# Substitutions at the interface of a minibinder with LSm3

The binder covers a stretch of β-sheet on the U6 snRNA-associated Sm-like protein LSm3, where exposed hydrophobic side chains are bordered by polar and charged ones. All structures and outcomes here come from computation and interface scoring, with nothing measured experimentally.

Target sequence: MASEQQQQQQAPIPVISSNVEEPLDLIRLSLDERIYVKMRNDREVRGRLHAFDQHLNMILSQVEETVTTVELDEENFEEMHKQSKRQIPMLFVRGDAIILVAPPLRHA

Starting binder, a helical protein of 74 residues: SKEEYYEKLIKEIYEEFTKKKGEEDGKELLKLMRIFKKNDPEQIPYLKKSFENGELFKALEKFLKKKKKKKKKN

Co-folded model of the target and the binder:
């Protein structure tokens, strides 16, 4: 009876990471693939990644840009999200405007 | 003017890249830089800085070669 209470389960291993800790490594894996980029000002783009650097500056092609505008529905006290989309053949994205980068096949 | 300054920077990038990689690749880069300027001219100085670091345009060379391959299929 003495051995089992000896901390066999005392240290729960947190499974915490739902996001990528090394954005450059994820981005490198996504070269020539479509990626999702969440940007400042409720702006998101999806496009094919052709180049990036250590500052997360990126060149994307076949880009779909989505800008979300939030309106408040005063009757229901709910937010109304309106989206405006446009197509951009080639886009340069500054790294300092990026909030999140994700591959198109993974969502963690 | 700001437009003339941005065009000057683009031409500097074009000339340096053409020297290293040839006129055909340089012309493709020039088209790309002008697209970026049309989207947001204020990005051009940052693009120039990124070009000087070499990392972004080293990776971009692979992309430009793919576009050349598609053209030759004409």
């Amino acid at each position: 009876m003495a051995s089992e209470q000896q901390q066999q389960q005392q240290a729960p291993i947190p499974v915490i990471s739902s996001n990528v800790e090394e954005p450059l490594d994820l981005i490198r894996l996504s070269l020539d693939e479509r990626i999702y980029v969440k940007m400042r000002n409720d702006r998101e783009v999806r496009g094919r990644l052709h180049a990036f650097d250590q500052h997360l500056n990126m060149i994307l092609s076949q880009v779909e840009e989505t800008v979300t505008t939030v309106e408040l529905d005063e009757e229901n006290f709910e937010e109304m999200h309106k989206q405006s989309k446009r197509q951009i053949p080639m886009l340069f994205v500054r790294g300092d405007a990026i909030i999140l980068v994700a591959p198109p096949l993974r969502h963690a | 003017s700001k437009e003339e300054y941005y065009e000057k920077l683009i031409k500097e990038i074009y000339e340096e890249f053409t020297k290293k990689k040839g006129e055909e690749d340089g012309k493709e880069l020039l088209k790309l830089m002008r697209i970026f300027k049309k989207n947001d001219p204020e990005q051009i100085p940052y693009l120039k800085k990124s070009f000087e670091n070499g990392e972004l345009f080293k990776a971009l060379e692979k992309f430009l070669k793919k576009k050349k391959k598609k053209k030759k299929k004409n």

At the outset, binder helix 2 gathers around target Met90, helix 3 lies over target Phe92, and helix 4 runs along target His50, Ala51 and Ile59. Each candidate is made from the running best and compared with it.

## Helix 3 and its neighbours

The first candidate, p.Tyr46Lys with p.Leu60Tyr, is far inferior by the score. In the starting design, binder Tyr46 rests against target Arg94 and binder Leu60 against target Ile59. Like charge beside the arginine or extra bulk over the sheet could be responsible, but the variant cannot be placed reliably.

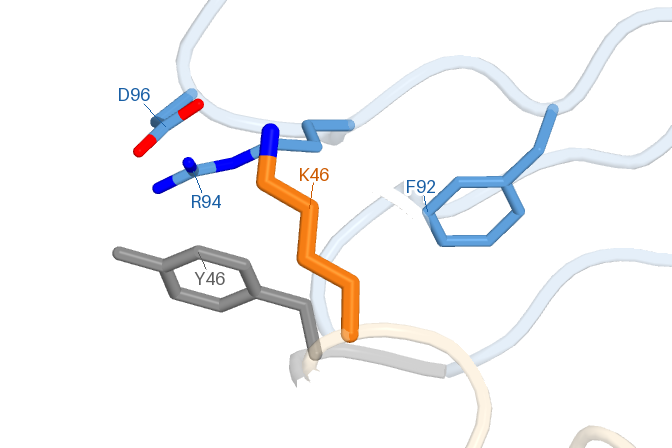
Substitution p.Tyr46Lys laid onto the earlier pose, with the old side chain gray, the new one orange, and target Phe92, Arg94 and Asp96 blue. In every panel, a dashed line is a polar contact in that particular model; the text goes by what most predictions agree on, which may be fewer bonds.

Pairing p.Gln43Leu with p.Tyr46Lys also gives a far inferior score. Binder Gln43 ordinarily touches target Phe92 and hydrogen bonds to its backbone, a bond that a leucine side chain cannot make. No dependable pose emerges, and the lysine's share of the loss is unresolved.

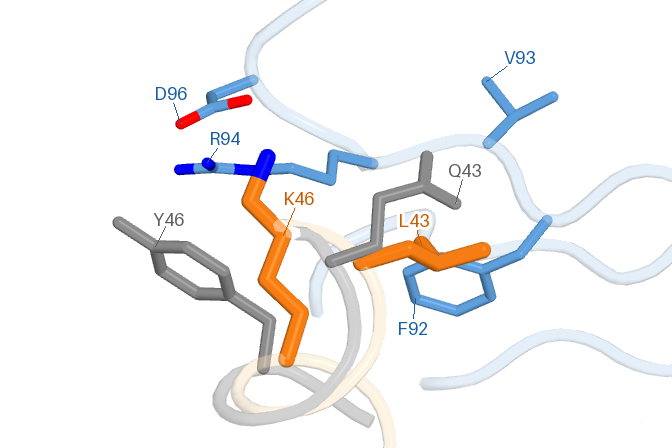
Substitutions p.Gln43Leu and p.Tyr46Lys on the earlier pose, with target Phe92, Val93, Arg94 and Asp96.

With p.Ile35Glu and p.Phe63Glu, the candidate is greatly inferior. Both original side chains lean on target Met90, and the phenylalanine also meets target His50. Two carboxylates plausibly make poor neighbours for the methionine, although the new arrangement is uncertain.

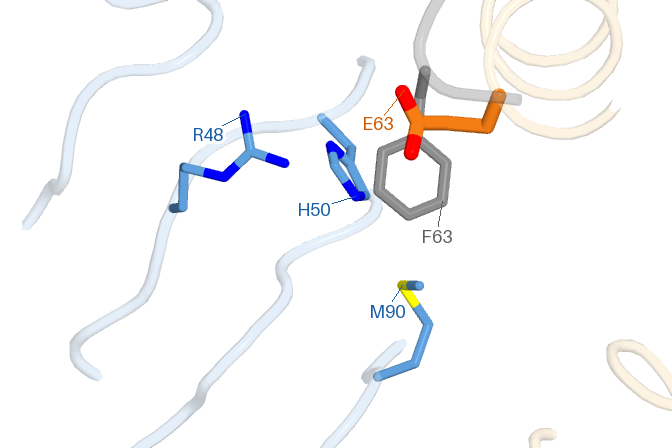
Substitution p.Phe63Glu near target Arg48, His50 and Met90.

The combination of p.Leu47Phe and p.Lys66His is inferior by the score. Binder residue 47 touches target Phe92 in either form, whereas binder His66 loses the lysine's salt bridge to target Asp32 and finds no steady partner. A shorter, mostly neutral side chain probably suits that acidic edge less well.

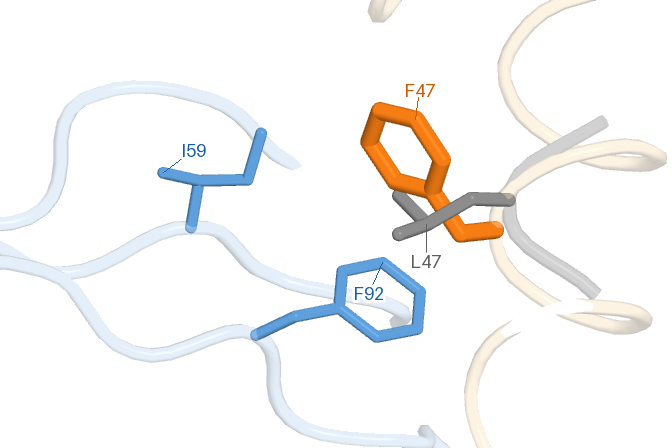
Substitution p.Leu47Phe beside target Ile59 and Phe92.

A candidate carrying p.Tyr46Asp and p.Phe63Trp proves far inferior. It removes the ring lying on target Arg94 and enlarges the one against target His50 and Met90. Either change could disturb the packing, and no trustworthy pose distinguishes them. The starting design remains the running best.

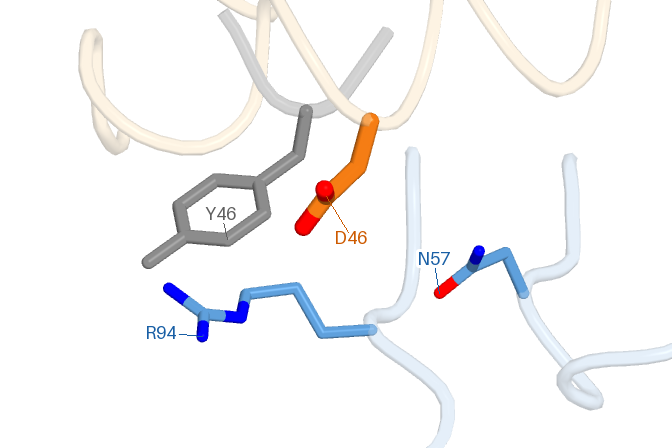
Substitution p.Tyr46Asp with target Asn57 and Arg94.

## The centre of the sheet and its flanks

Together, p.Ile35Glu and p.Ala59Ile are superior by the score, and both are carried forward. Where binder Ala59 reaches only target Ala51, the isoleucine also reaches target Asn57 and Ile59, suggesting that it fills the space more completely. Binder Glu35 still lies against target Met90. The pose shifts, so that binder Leu56 gives up its original contacts and binder Lys66 gains a hydrogen bond to the backbone of target His50.

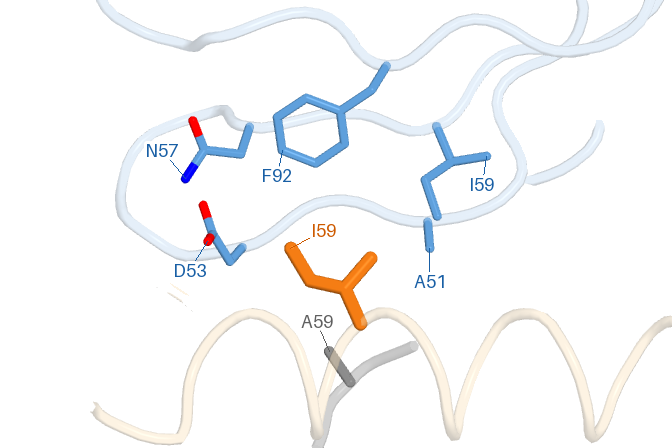
Substitution p.Ala59Ile near target Ala51, Asn57 and Ile59, with the old binder laid onto the new pose.

Against this running best, p.Asn39Val with p.Ile59Asn is far inferior. Binder residue 39 trades its hydrogen bond to the backbone of target Met90 for contact with target Ile88. In a shifted pose, binder Asn59 touches target Leu31 and Ala51 but no longer target Asn57 or Ile59, as might be expected of a polar group in a largely hydrophobic site.

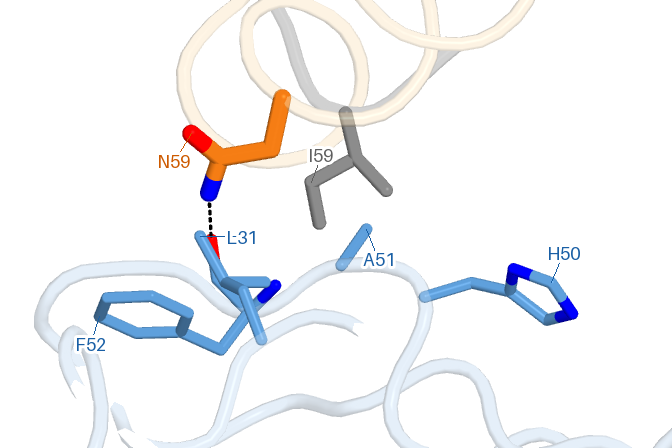
Substitution p.Ile59Asn near target Leu31 and Ala51, with the old binder laid onto the new pose.

Introducing p.Asn39Ser and p.Tyr46Trp yields a superior score and a new running best. Binder Ser39 makes a backbone hydrogen bond with target Arg86 in place of the bond to target Met90. Binder Trp46 keeps the tyrosine's contacts with target Phe92 and Arg94 but loses its hydrogen bond to target Asn57. The broader indole may cover this surface better, though neither substitution can be credited separately.

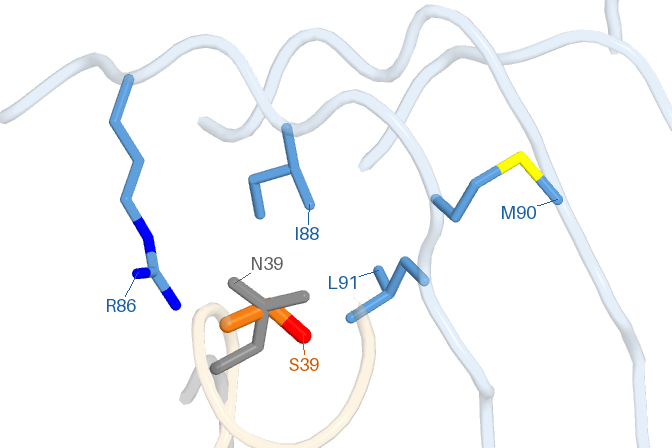
Substitution p.Asn39Ser among target Arg86, Ile88, Met90 and Leu91.

The reversion p.Trp46Tyr, accompanied by p.Ile59Glu, is far inferior by the score. Binder Ile59 by now nestles among target Ala51, Phe52, Asn57, Met58, Ile59 and Phe92. The variant has no reliable pose, but tyrosine serves in earlier designs, so burying a charge is the likelier difficulty.

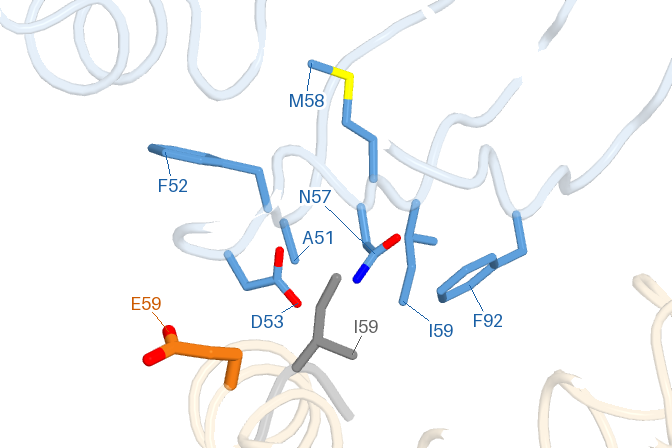
Substitution p.Ile59Glu on the earlier pose, near target Ala51, Asn57, Ile59 and Phe92.

A greatly inferior score follows p.Phe36Val and p.Leu56Val. Binder Phe36 spans target Ile59, Met90, Leu91 and Phe92, of which valine only grazes the last. Binder residue 56 meanwhile loses its contact with target Phe92. Both valines appear too short to reach the sheet properly.

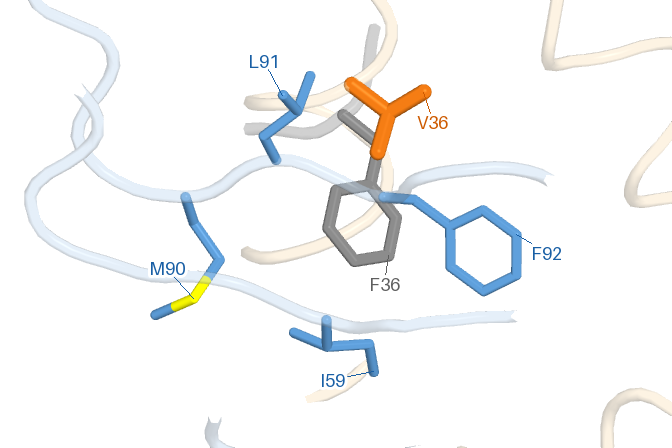
Substitution p.Phe36Val over target Ile59, Met90, Leu91 and Phe92.

## The aromatic contacts and the charged rim

The candidate with p.Trp46Asp and p.Lys68Leu is inferior. Binder Asp46 stays against target Arg94 without forming a salt bridge, and it no longer touches target Phe92. Because binder residue 68 has no steady target contact in either form, the change at 46 is the more probable cause.

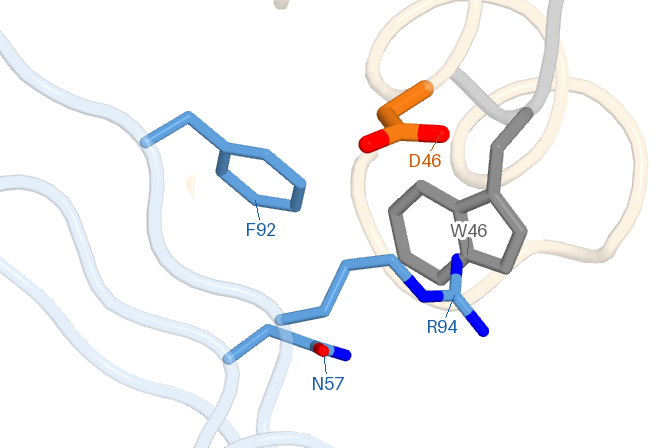
Substitution p.Trp46Asp with target Asn57, Phe92 and Arg94.

Combining p.Tyr5Lys with p.Phe63Tyr leaves the score essentially unchanged, and the running best is retained. Binder residue 5, on helix 1, makes no lasting contact before or after. Binder Tyr63 preserves the packing against target His50, Ile59 and Met90, so the site seems to have room for a hydroxyl.

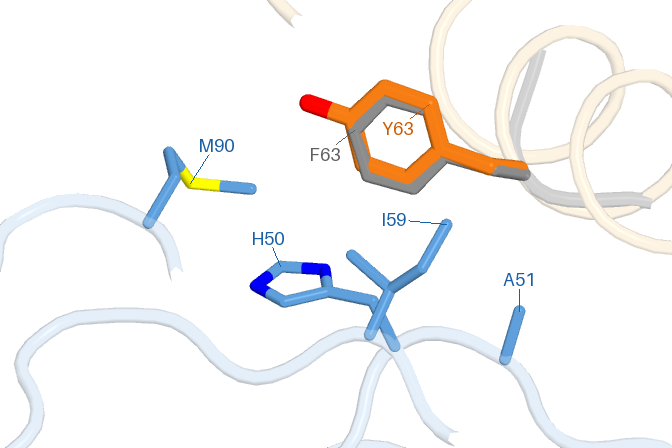
Substitution p.Phe63Tyr beside target His50, Ala51, Ile59 and Met90.

By the score, p.Lys31Glu with p.Phe36Leu is far inferior. Binder Lys31 has no steady partner on the target, while binder Phe36 sits in the hydrophobic core of the interface. Although the variant's placement is uncertain, the result suggests that leucine cannot substitute for the flat ring.

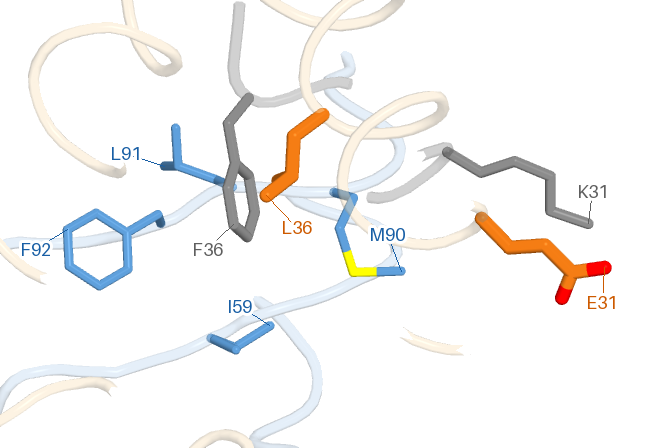
Substitutions p.Phe36Leu and p.Lys31Glu with target Ile59, Met90, Leu91 and Phe92.

Substitutions p.Glu55Tyr and p.Lys62Trp produce a greatly inferior candidate. Binder Tyr55 removes a like charge near target Asp53 and hydrogen bonds to target His55. Binder Trp62 lies against target Leu31 and Ala51 but forfeits the lysine's hydrogen bond to the backbone of target Phe52. That bond may matter, yet the contacts do not readily explain so large a loss.

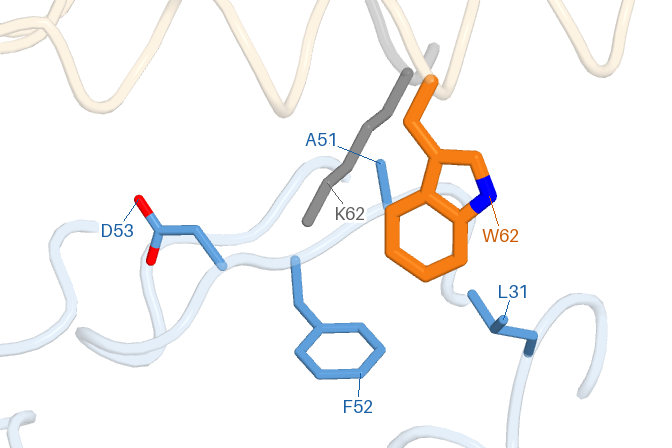
Substitution p.Lys62Trp near target Leu31, Ala51, Phe52 and Asp53.

With p.Lys49Glu and p.Glu55Ser, the score is inferior. Binder residue 49, previously unengaged, forms a salt bridge with target Arg94, and binder Ser55 sheds the like charge while just brushing target Asp53 and Asn57. Losses elsewhere, including the contact of binder Phe63 with target Met90, may outweigh these apparent gains.

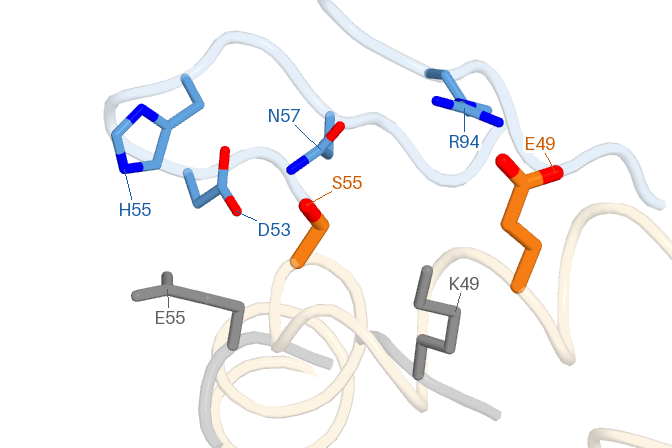
Substitutions p.Glu55Ser and p.Lys49Glu with target Asp53, His55, Asn57 and Arg94.

## Around target Met90 and Phe92

The pair p.Leu32Tyr and p.Phe63Ile is far inferior by the score. Both original residues touch target Met90; one becomes bulkier, and the other loses the ring that also meets target His50 and Ile59. A poorer fit around the methionine is plausible, but there is no credible pose to inspect.

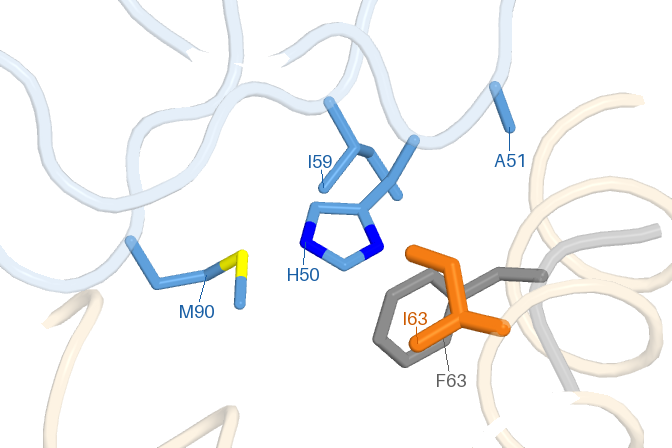
Substitution p.Phe63Ile beside target His50, Ala51, Ile59 and Met90.

When p.Leu32Phe joins p.Phe36Tyr, the result is again far inferior. A larger binder residue 32 may crowd target Met90, and the hydroxyl at binder position 36 may be buried without a partner. The complex is too uncertain to settle either point.

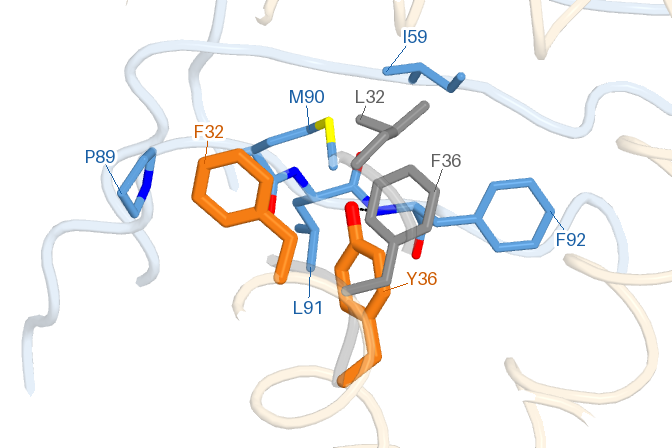
Substitutions p.Phe36Tyr and p.Leu32Phe near target Ile59, Met90 and Phe92.

A candidate bearing p.Trp46Lys and p.Ile59Leu scores about level with the running best and is not carried forward. Binder Leu59 reproduces the isoleucine's contacts. Binder Lys46 leaves target Arg94 and only skims target Phe92, which suggests that a ring at 46 is dispensable in this setting.

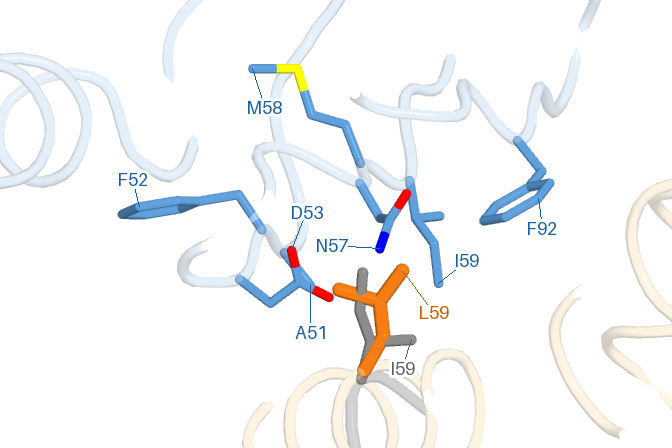
Substitution p.Ile59Leu among target Ala51, Phe52, Asn57, Met58, Ile59 and Phe92.

## The interface as a whole

The best design carries p.Ile35Glu, p.Asn39Ser, p.Tyr46Trp and p.Ala59Ile. It is far superior to the start by the score, and its interface is predicted with confidence.

Final sequence: SKEEYYEKLIKEIYEEFTKKKGEEDGKELLKLMREFKKSDPEQIPWLKKSFENGELFKILEKFLKKKKKKKKKN

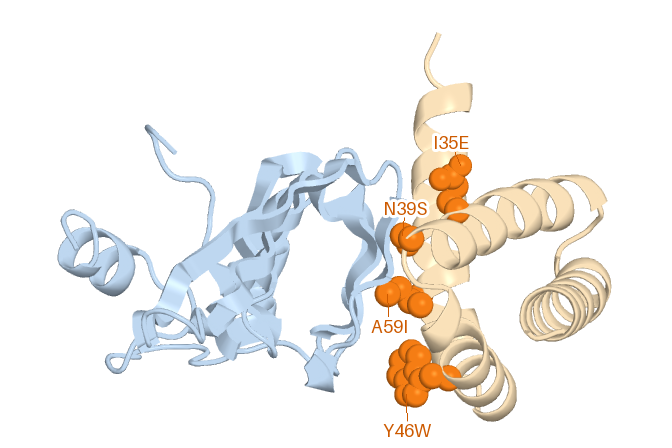
The final complex, with the target pale blue, the binder pale orange, and side chains that differ from the start as orange spheres.

Because the substitutions come in pairs, preferences at single positions remain inferences. The predictions favor close hydrophobic cover of target Ala51, Ile59, Met90 and Phe92. On the binder, this means phenylalanine at 36, isoleucine or leucine at 59, phenylalanine or tyrosine at 63, and leucines retained at 32, 47 and 56. Tryptophan suits binder position 46, although lysine is tolerated alongside Leu59 and aspartate appears only in inferior candidates.

At the rim, the favored designs keep binder Gln43, Lys62 and Lys66, which hydrogen bond to the target backbone, the last also pairing with target Asp32. The predictions disfavor candidates that place a polar or charged group at binder position 59, replace Phe36, enlarge Leu32, or depart from the shape of a single aromatic ring at 63. A new salt bridge or hydrogen bond at the edge does not by itself ensure better predicted binding.